# Shaping a minibinder for U2 small nuclear ribonucleoprotein B-like protein

The target is U2 small nuclear ribonucleoprotein B-like protein.

Target sequence: MKGTYVERPKLPRSDEPKKKKKEKRMIPTNAVNAAGIPHSALAEQPPNNILFLTNLPPETTAPMVQVLFTQFSGFKEARLVPGRHDIAFVEFETEYQAGMAKDSLQGFKISPTNSIKITYAKK

Starting binder: SRRAERIERFKRAIEVLERRGEKATARFLRGLVAYLETLGPDEDRGFRIGARAIELLIAQVERSS

The two are predicted to dock like this:
């Protein structure tokens, strides 16, 4: 697309139909259904503005989680679970912003031995 | 290298935090610094995110202490 300098952004058009790459392993056909059909209700948690983090080091505190996620637009809060330092919840303003942070920090090694695992929270 | 210089400054700041009694924070930051030391030149995004997190946490602790 040259006449309009669009590069992007809004084009999910699918690139069509063809360029995606990178992605992935793509999401199984289920994801396509979920775009218009909520068939994957039994597969993975749907997008949510709250993220669920696991595999945090034993002494993790909310400020430690916060300094990673506050670098992404829409960050609102990081909360730990009482009694558990290995998991946390991180809230964003929107599901889209949460998804952007999740994709960017997935597997981030908060130490040489702990990679953060990030999923959407239930609910 | 410039990353090495930044990492050395982080290590010195972390030592100061530990001597002030911030042992849990110092231990956490040392783990993050160790991770940054494993990153290659083409992993700049991960380095920037981690380095900024270190800076933010150090500043927060120093302001609260």
């Amino acid at each position: 697309m040259k006449g309009t300098y669009v590069e992007r952004p809004k084009l999910p058009r699918s690139d069509e139909p063809k360029k995606k790459k990178k992605e992935k392993r793509m999401i199984p056909t289920n994801a396509v259904n979920a775009a218009g059909i909520p068939h994957s209700a039994l597969a993975e948690q749907p997008p949510n503005n709250i993220l669920f983090l696991t595999n945090l080091p034993p002494e993790t505190t909310a400020p430690m989680v916060q300094v990673l996620f506050t670098q992404f637009s829409g960050f609102k809060e990081a909360r730990l679970v009482p009694g558990r330092h290995d998991i946390a919840f991180v809230e964003f303003e929107t599901e889209y912003q949460a998804g952007m942070a999740k994709d960017s920090l997935q597997g981030f090694k908060i130490s040489p031995t702990n990679s953060i695992k990030i999923t959407y929270a239930k609910k | 290298s410039r990353r090495a210089e930044r990492i050395e400054r982080f290590k010195r700041a972390i030592e100061v935090l530990e001597r002030r009694g911030e042992k849990a924070t110092a231990r956490f930051l040392r783990g993050l610094v160790a991770y940054l030391e494993t990153l290659g030149p083409d992993e700049d995004r991960g380095f920037r995110i981690g380095a900024r997190a270190i800076e933010l946490l150090i500043a927060q602790v120093e302001r609260s202490s």

Every structure and binding outcome here is computed rather than measured.

## Around the target's Phe108 loop

Problem: The binder's Gly31 grazes target Ile110, Ser111 and Pro112, while its Ile49 meets target Leu105 and Phe108 and makes a backbone hydrogen bond to Gln71. What happens with glutamate in place of Gly31 and asparagine in place of Ile49?

Solution: The variant scores far below the starting design, which remains the current lead. No reliable binding mode emerges. Polar asparagine may suit this greasy patch poorly, though either substitution could be responsible.

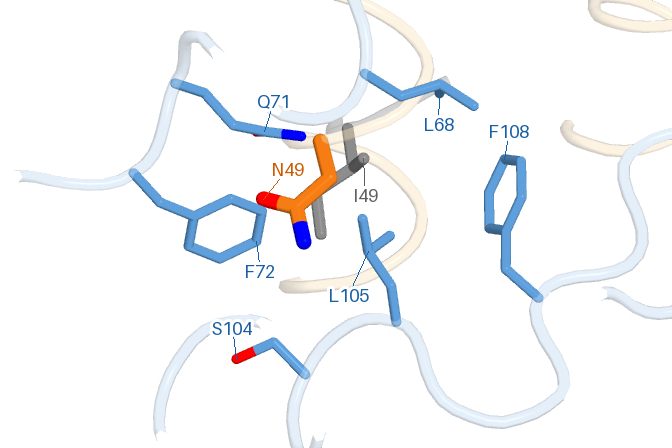
Asparagine in place of Ile49 near target Gln71, Leu105 and Phe108, with the old side chain gray, the new one orange and target residues blue. Here and below, any dashes link polar atoms that lie close in one sampled model; the description keeps to bonds found in a majority of the models.

Problem: The binder's Tyr35 rests against target Phe108, Lys109 and Ser111. How about glutamate in place of Tyr35, with phenylalanine in place of Ile49, another Phe108 partner?

Solution: The calculation strongly disfavors the pair and cannot place the binder convincingly. Phenylalanine stays hydrophobic but changes shape, while glutamate probably sacrifices aromatic packing.

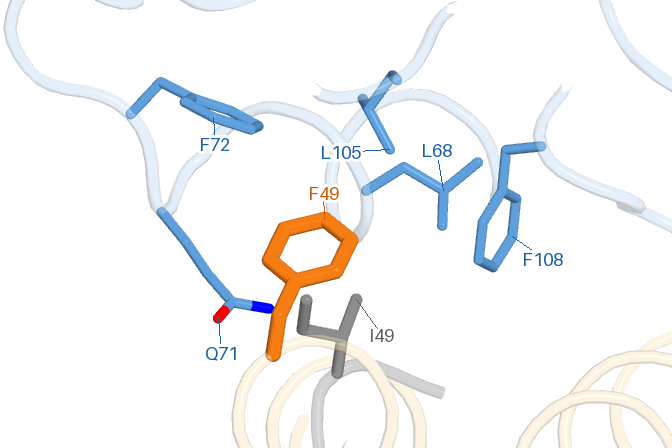
Phenylalanine in place of Ile49, near target Leu105 and Phe108.

Problem: The binder's Leu32 touches target Phe108 and Ile110. What follows from alanine in place of Leu32, plus tyrosine in place of Ile49 beside target Leu105?

Solution: By the model, binding is much less likely, and the geometry is uncertain. A ring at one position may not repay hydrophobic surface removed at another.

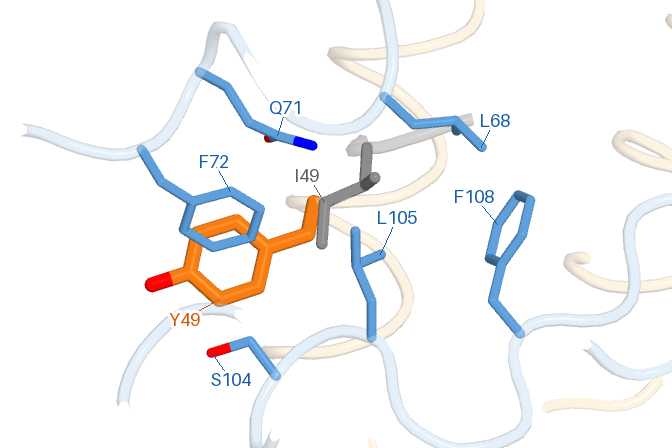
Tyrosine in place of Ile49, near target Phe72, Leu105 and Phe108.

Problem: The binder's Ala53 nestles against target Val67 and Leu68. What about valine in place of Ala53, with glutamine in place of Tyr35 along the target loop?

Solution: These are predicted to destabilize the complex severely, leaving no dependable arrangement. Branched valine could crowd the target helix, or the tyrosine ring could be missed.

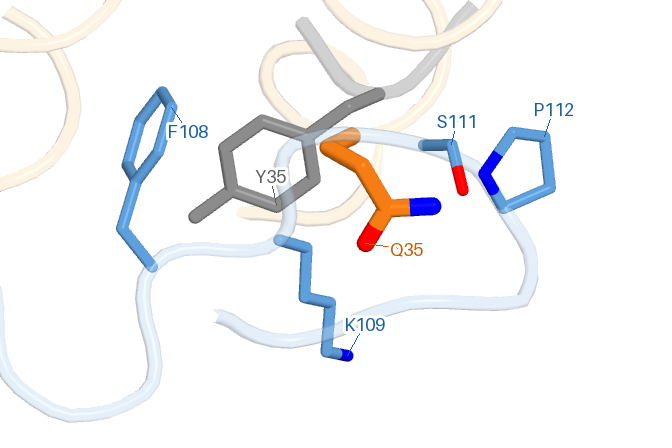
Glutamine in place of Tyr35, near target Phe108, Lys109 and Ser111.

Problem: The binder's Arg45 hydrogen-bonds to target Ser104. How does leucine in place of Arg45 fare, alongside valine in place of Gly31 at the target loop's edge?

Solution: It scores far below the current lead, with its placement unresolved. Leucine's side chain cannot hydrogen-bond, which may contribute, but valine's effect cannot be separated out.

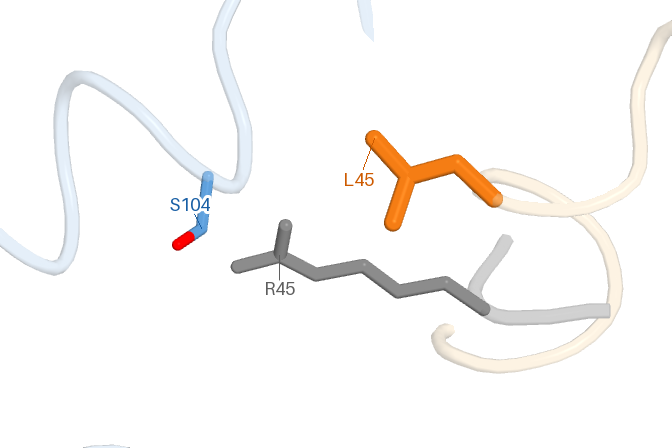
Leucine in place of Arg45, near target Ser104.

Problem: What if histidine in place of Tyr35, which contacts target Phe108, accompanies valine in place of Ala53, which contacts target Val67?

Solution: This combination is heavily disfavored by the calculation and yields no trustworthy complex. A smaller ring apparently isn't enough, at least with valine present.

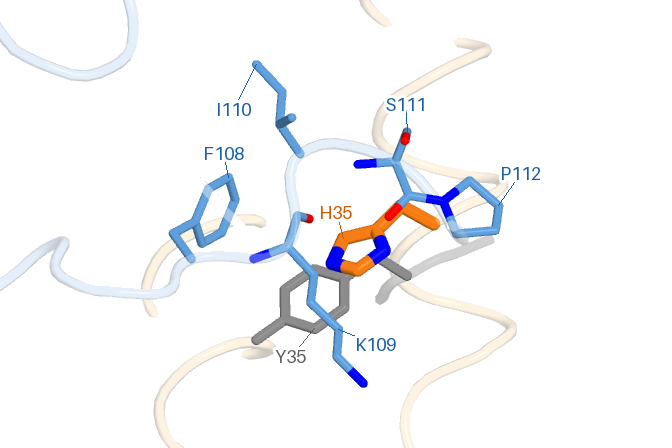
Histidine in place of Tyr35, beside target residues Phe108 through Pro112.

## From target Glu59 along the helix

Problem: The binder's Ala24 skims target Glu59 and Met64, and its Phe28 lies against target Met64 and Ile110. What comes of phenylalanine in place of Ala24 and tyrosine in place of Phe28?

Solution: The variant scores far below the current lead. Phe24 now leans on target Glu59, and Tyr28 keeps both partners, so the contacts don't explain the drop. Burying a hydroxyl among nonpolar groups is one possible cost.

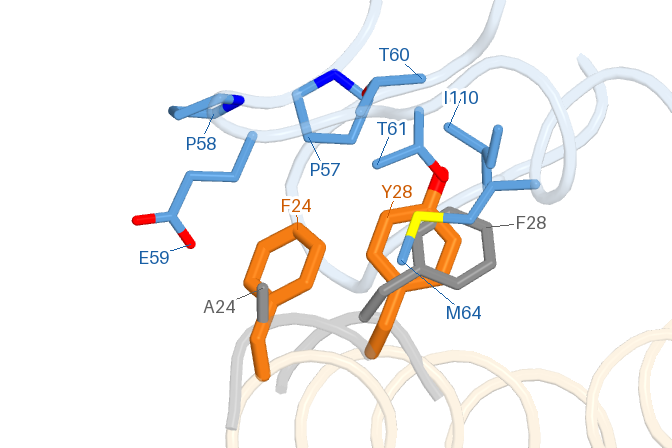
Phenylalanine in place of Ala24 and tyrosine in place of Phe28, near target Glu59, Met64 and Ile110.

Problem: The binder's Gly50 just reaches target Phe108, while its Leu57 covers target Pro63 and Val67. What do phenylalanine in place of Gly50 and tyrosine in place of Leu57 do?

Solution: They make binding much less likely, by the model, which finds no clear fit. The rings may be too bulky for this face of the binder's third helix.

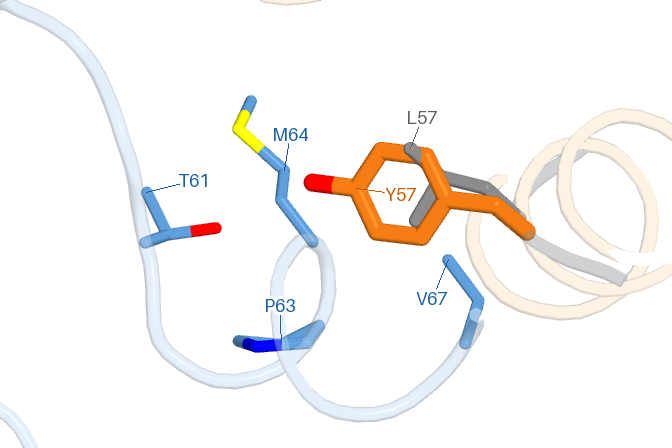
Tyrosine in place of Leu57 near target Pro63 and Val67, with the variant laid onto the earlier design's pose.

Problem: The binder's Arg27 forms a salt bridge with target Glu59. How about lysine in place of Arg27, with valine in place of Leu57 over target Pro63 and Val67?

Solution: The calculation sharply disfavors the variant, and its position is uncertain. Charge and hydrophobicity are preserved, but both side chains are shorter, so reach may matter.

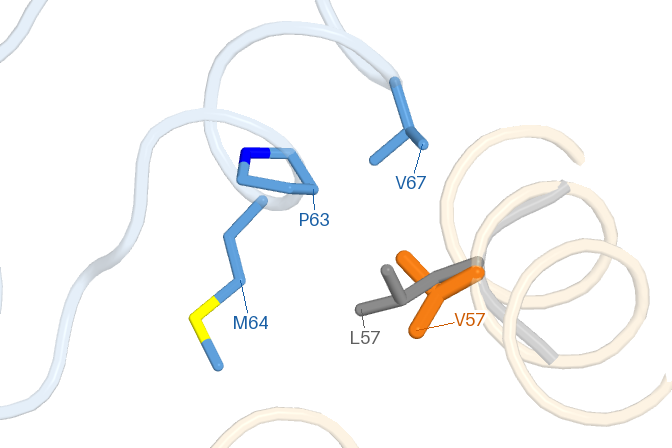
Valine in place of Leu57 near target Pro63 and Val67, with the variant overlaid on the earlier design's pose.

Problem: The binder's Arg52 lies along target Gln71. What results from threonine in place of Arg52, plus valine in place of Ala53 against target Val67 and Leu68?

Solution: A large destabilization is predicted, without a credible bound structure. Both newcomers branch near the backbone, which helices tend to tolerate poorly. Valine at 53 recurs in poorly scoring variants, though never alone.

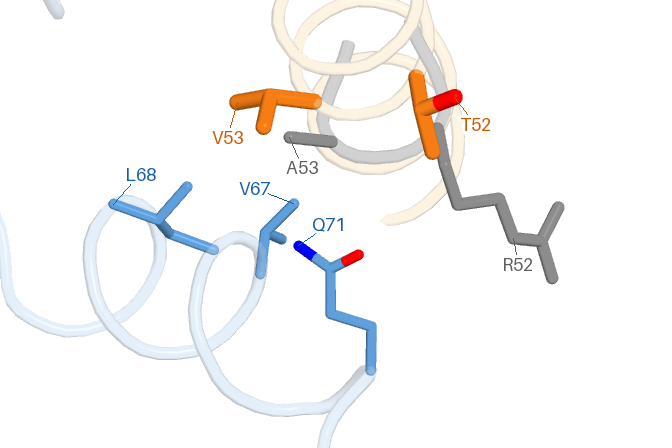
Threonine in place of Arg52 and valine in place of Ala53, near target Val67, Leu68 and Gln71.

## The binder's second helix and the target loop

Problem: The binder's Leu32 and Tyr35 both contact target Phe108. What is the effect of glycine in place of Leu32 and leucine in place of Tyr35?

Solution: The pair scores far below the current lead and has no settled orientation. Glycine may loosen the helix, and both substitutions probably reduce coverage of the target loop.

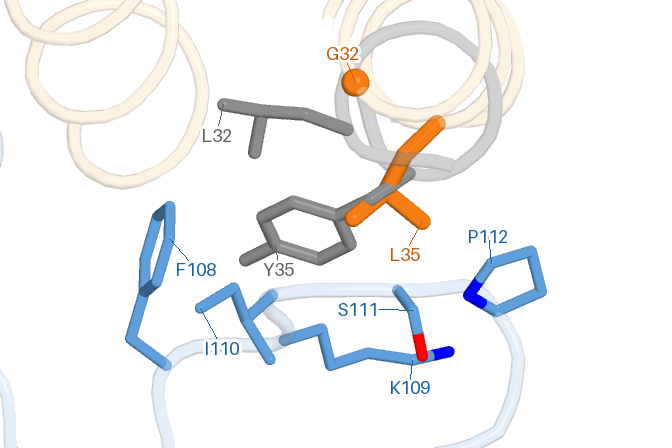
Glycine in place of Leu32 and leucine in place of Tyr35, beside target residues Phe108 through Pro112.

Problem: The binder's Gly31 only brushes target Ile110 through Pro112, as its Gly46 does target Phe108. What happens with histidine in place of Gly31 and lysine in place of Gly46?

Solution: The calculation favors this variant, which becomes the current lead with both substitutions. His31 hydrogen-bonds to the backbone of target Lys109 and Ser111 and fits against Lys109 through Pro112, although binder Leu32 loses target Ile110. Lys46 makes only glancing contacts. Histidine's flat, polar ring plausibly suits the loop's exposed backbone, but its contribution is not isolated.

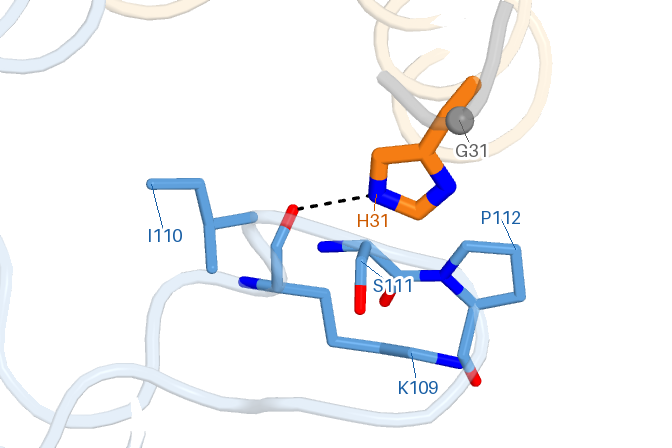
Histidine in place of Gly31, beside target Lys109, Ile110, Ser111 and Pro112.

Problem: In the current lead, Phe28 touches target Met64 and Ile110, and Leu32 touches target Phe108. How do leucine in place of Phe28 and lysine in place of Leu32 fare?

Solution: The model finds binding far less likely and offers no firm placement. A charge beside target Phe108 could be costly, as could shrinking binder position 28.

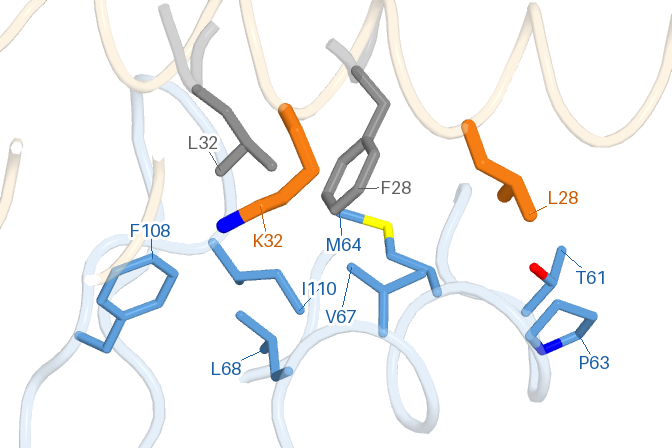
Leucine in place of Phe28 and lysine in place of Leu32, near target Met64, Phe108 and Ile110.

## The binder's third helix and target Phe108

Problem: The binder's Lys46 grazes target Ser104, Gln106 and Phe108, and its Gly50 also skims Phe108. What about phenylalanine in place of Lys46 and tryptophan in place of Gly50?

Solution: They are predicted to destabilize the complex greatly. Phe46 finds target Leu11 and Trp50 meets target Leu68 and Phe108, but the binder shifts. Its Tyr35 loses target Lys109, while its Ile49 hydrogen bond and Arg52 packing with target Gln71 disappear. The added bulk probably displaces the helix.

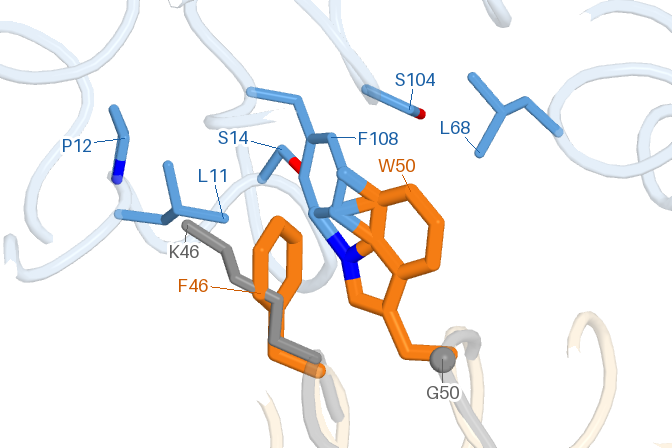
Phenylalanine in place of Lys46 and tryptophan in place of Gly50 near target Leu11, Leu68 and Phe108, with the old binder laid onto the new pose.

Problem: The binder's Asp44 has no consistent target partner. What follows from glutamate in place of Asp44, with alanine in place of Gly50 at the fringe of target Phe108?

Solution: The variant scores above the current lead and replaces it, carrying both substitutions forward. Ala50 rests on target Phe108, while Glu44 remains unengaged. Binder Arg27 regains its salt bridge to target Glu59, and binder Gln60 reaches target Pro63. Alanine may fill a small gap, and both new residues generally favor helices.

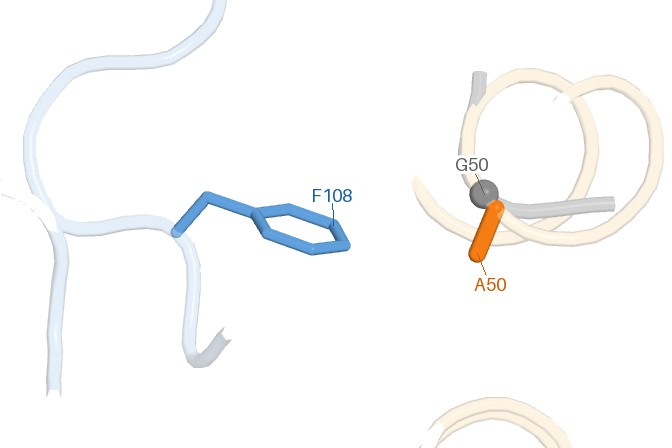
Alanine in place of Gly50, beside target Phe108.

Problem: With binder Ala50 against target Phe108 and binder Leu57 over target Pro63 and Val67, what do methionine in place of Ala50 and alanine in place of Leu57 do?

Solution: The calculation strongly disfavors them. Met50 adds target Leu68, and binder Ile49 adds target Phe72 and Ser104, but Ala57 keeps only target Val67. The Arg27 salt bridge disappears, binder Ala53 loses target Val67, and binder Gln60 loses target Pro63. Gains at one end of the helix seem not to offset losses at the other.

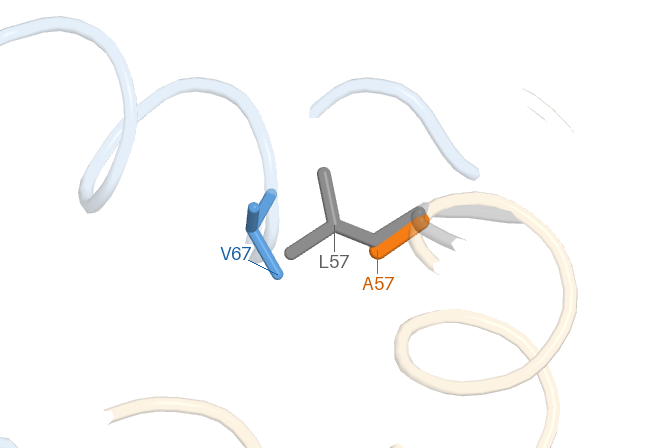
Alanine in place of Leu57 near target Val67, with the old binder laid onto the new pose.

## The whole interface

The best design by prediction has histidine in place of Gly31, glutamate in place of Asp44, lysine in place of Gly46 and alanine in place of Gly50. It scores above the start, with a confidently modelled interface.

Final binder: SRRAERIERFKRAIEVLERRGEKATARFLRHLVAYLETLGPDEERKFRIAARAIELLIAQVERSS

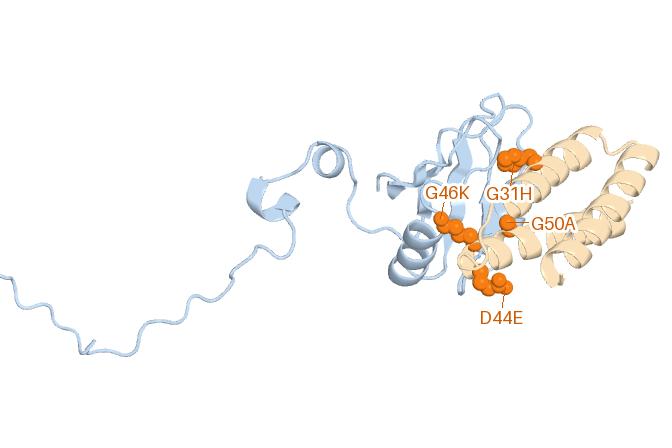
The final complex, with the target pale blue, the binder pale orange and side chains that differ from the start as orange spheres.

Against the target's Phe108 loop, the predictions favor a binder with hydrogen-bonding His31, hydrophobic Leu32, aromatic Tyr35 and small Ala50, plus Phe28 bridging target Ile110 and Met64. Over target Pro63 and Val67, they favor compact Ala53 beside the longer Leu56, Leu57 and Gln60. At the edges, binder Arg27 pairs with target Glu59, while binder Ile49 and Arg52 engage target Gln71.

The predictions disfavor variants that put bulk at binder position 50, branch at 53, shorten Leu57, shrink or charge Leu32, or replace Phe28, Tyr35 or Ile49. Because substitutions come in pairs, each individual preference is an inference. Overall, the model favors preserving the hydrophobic face and filling its gaps with closely fitting side chains.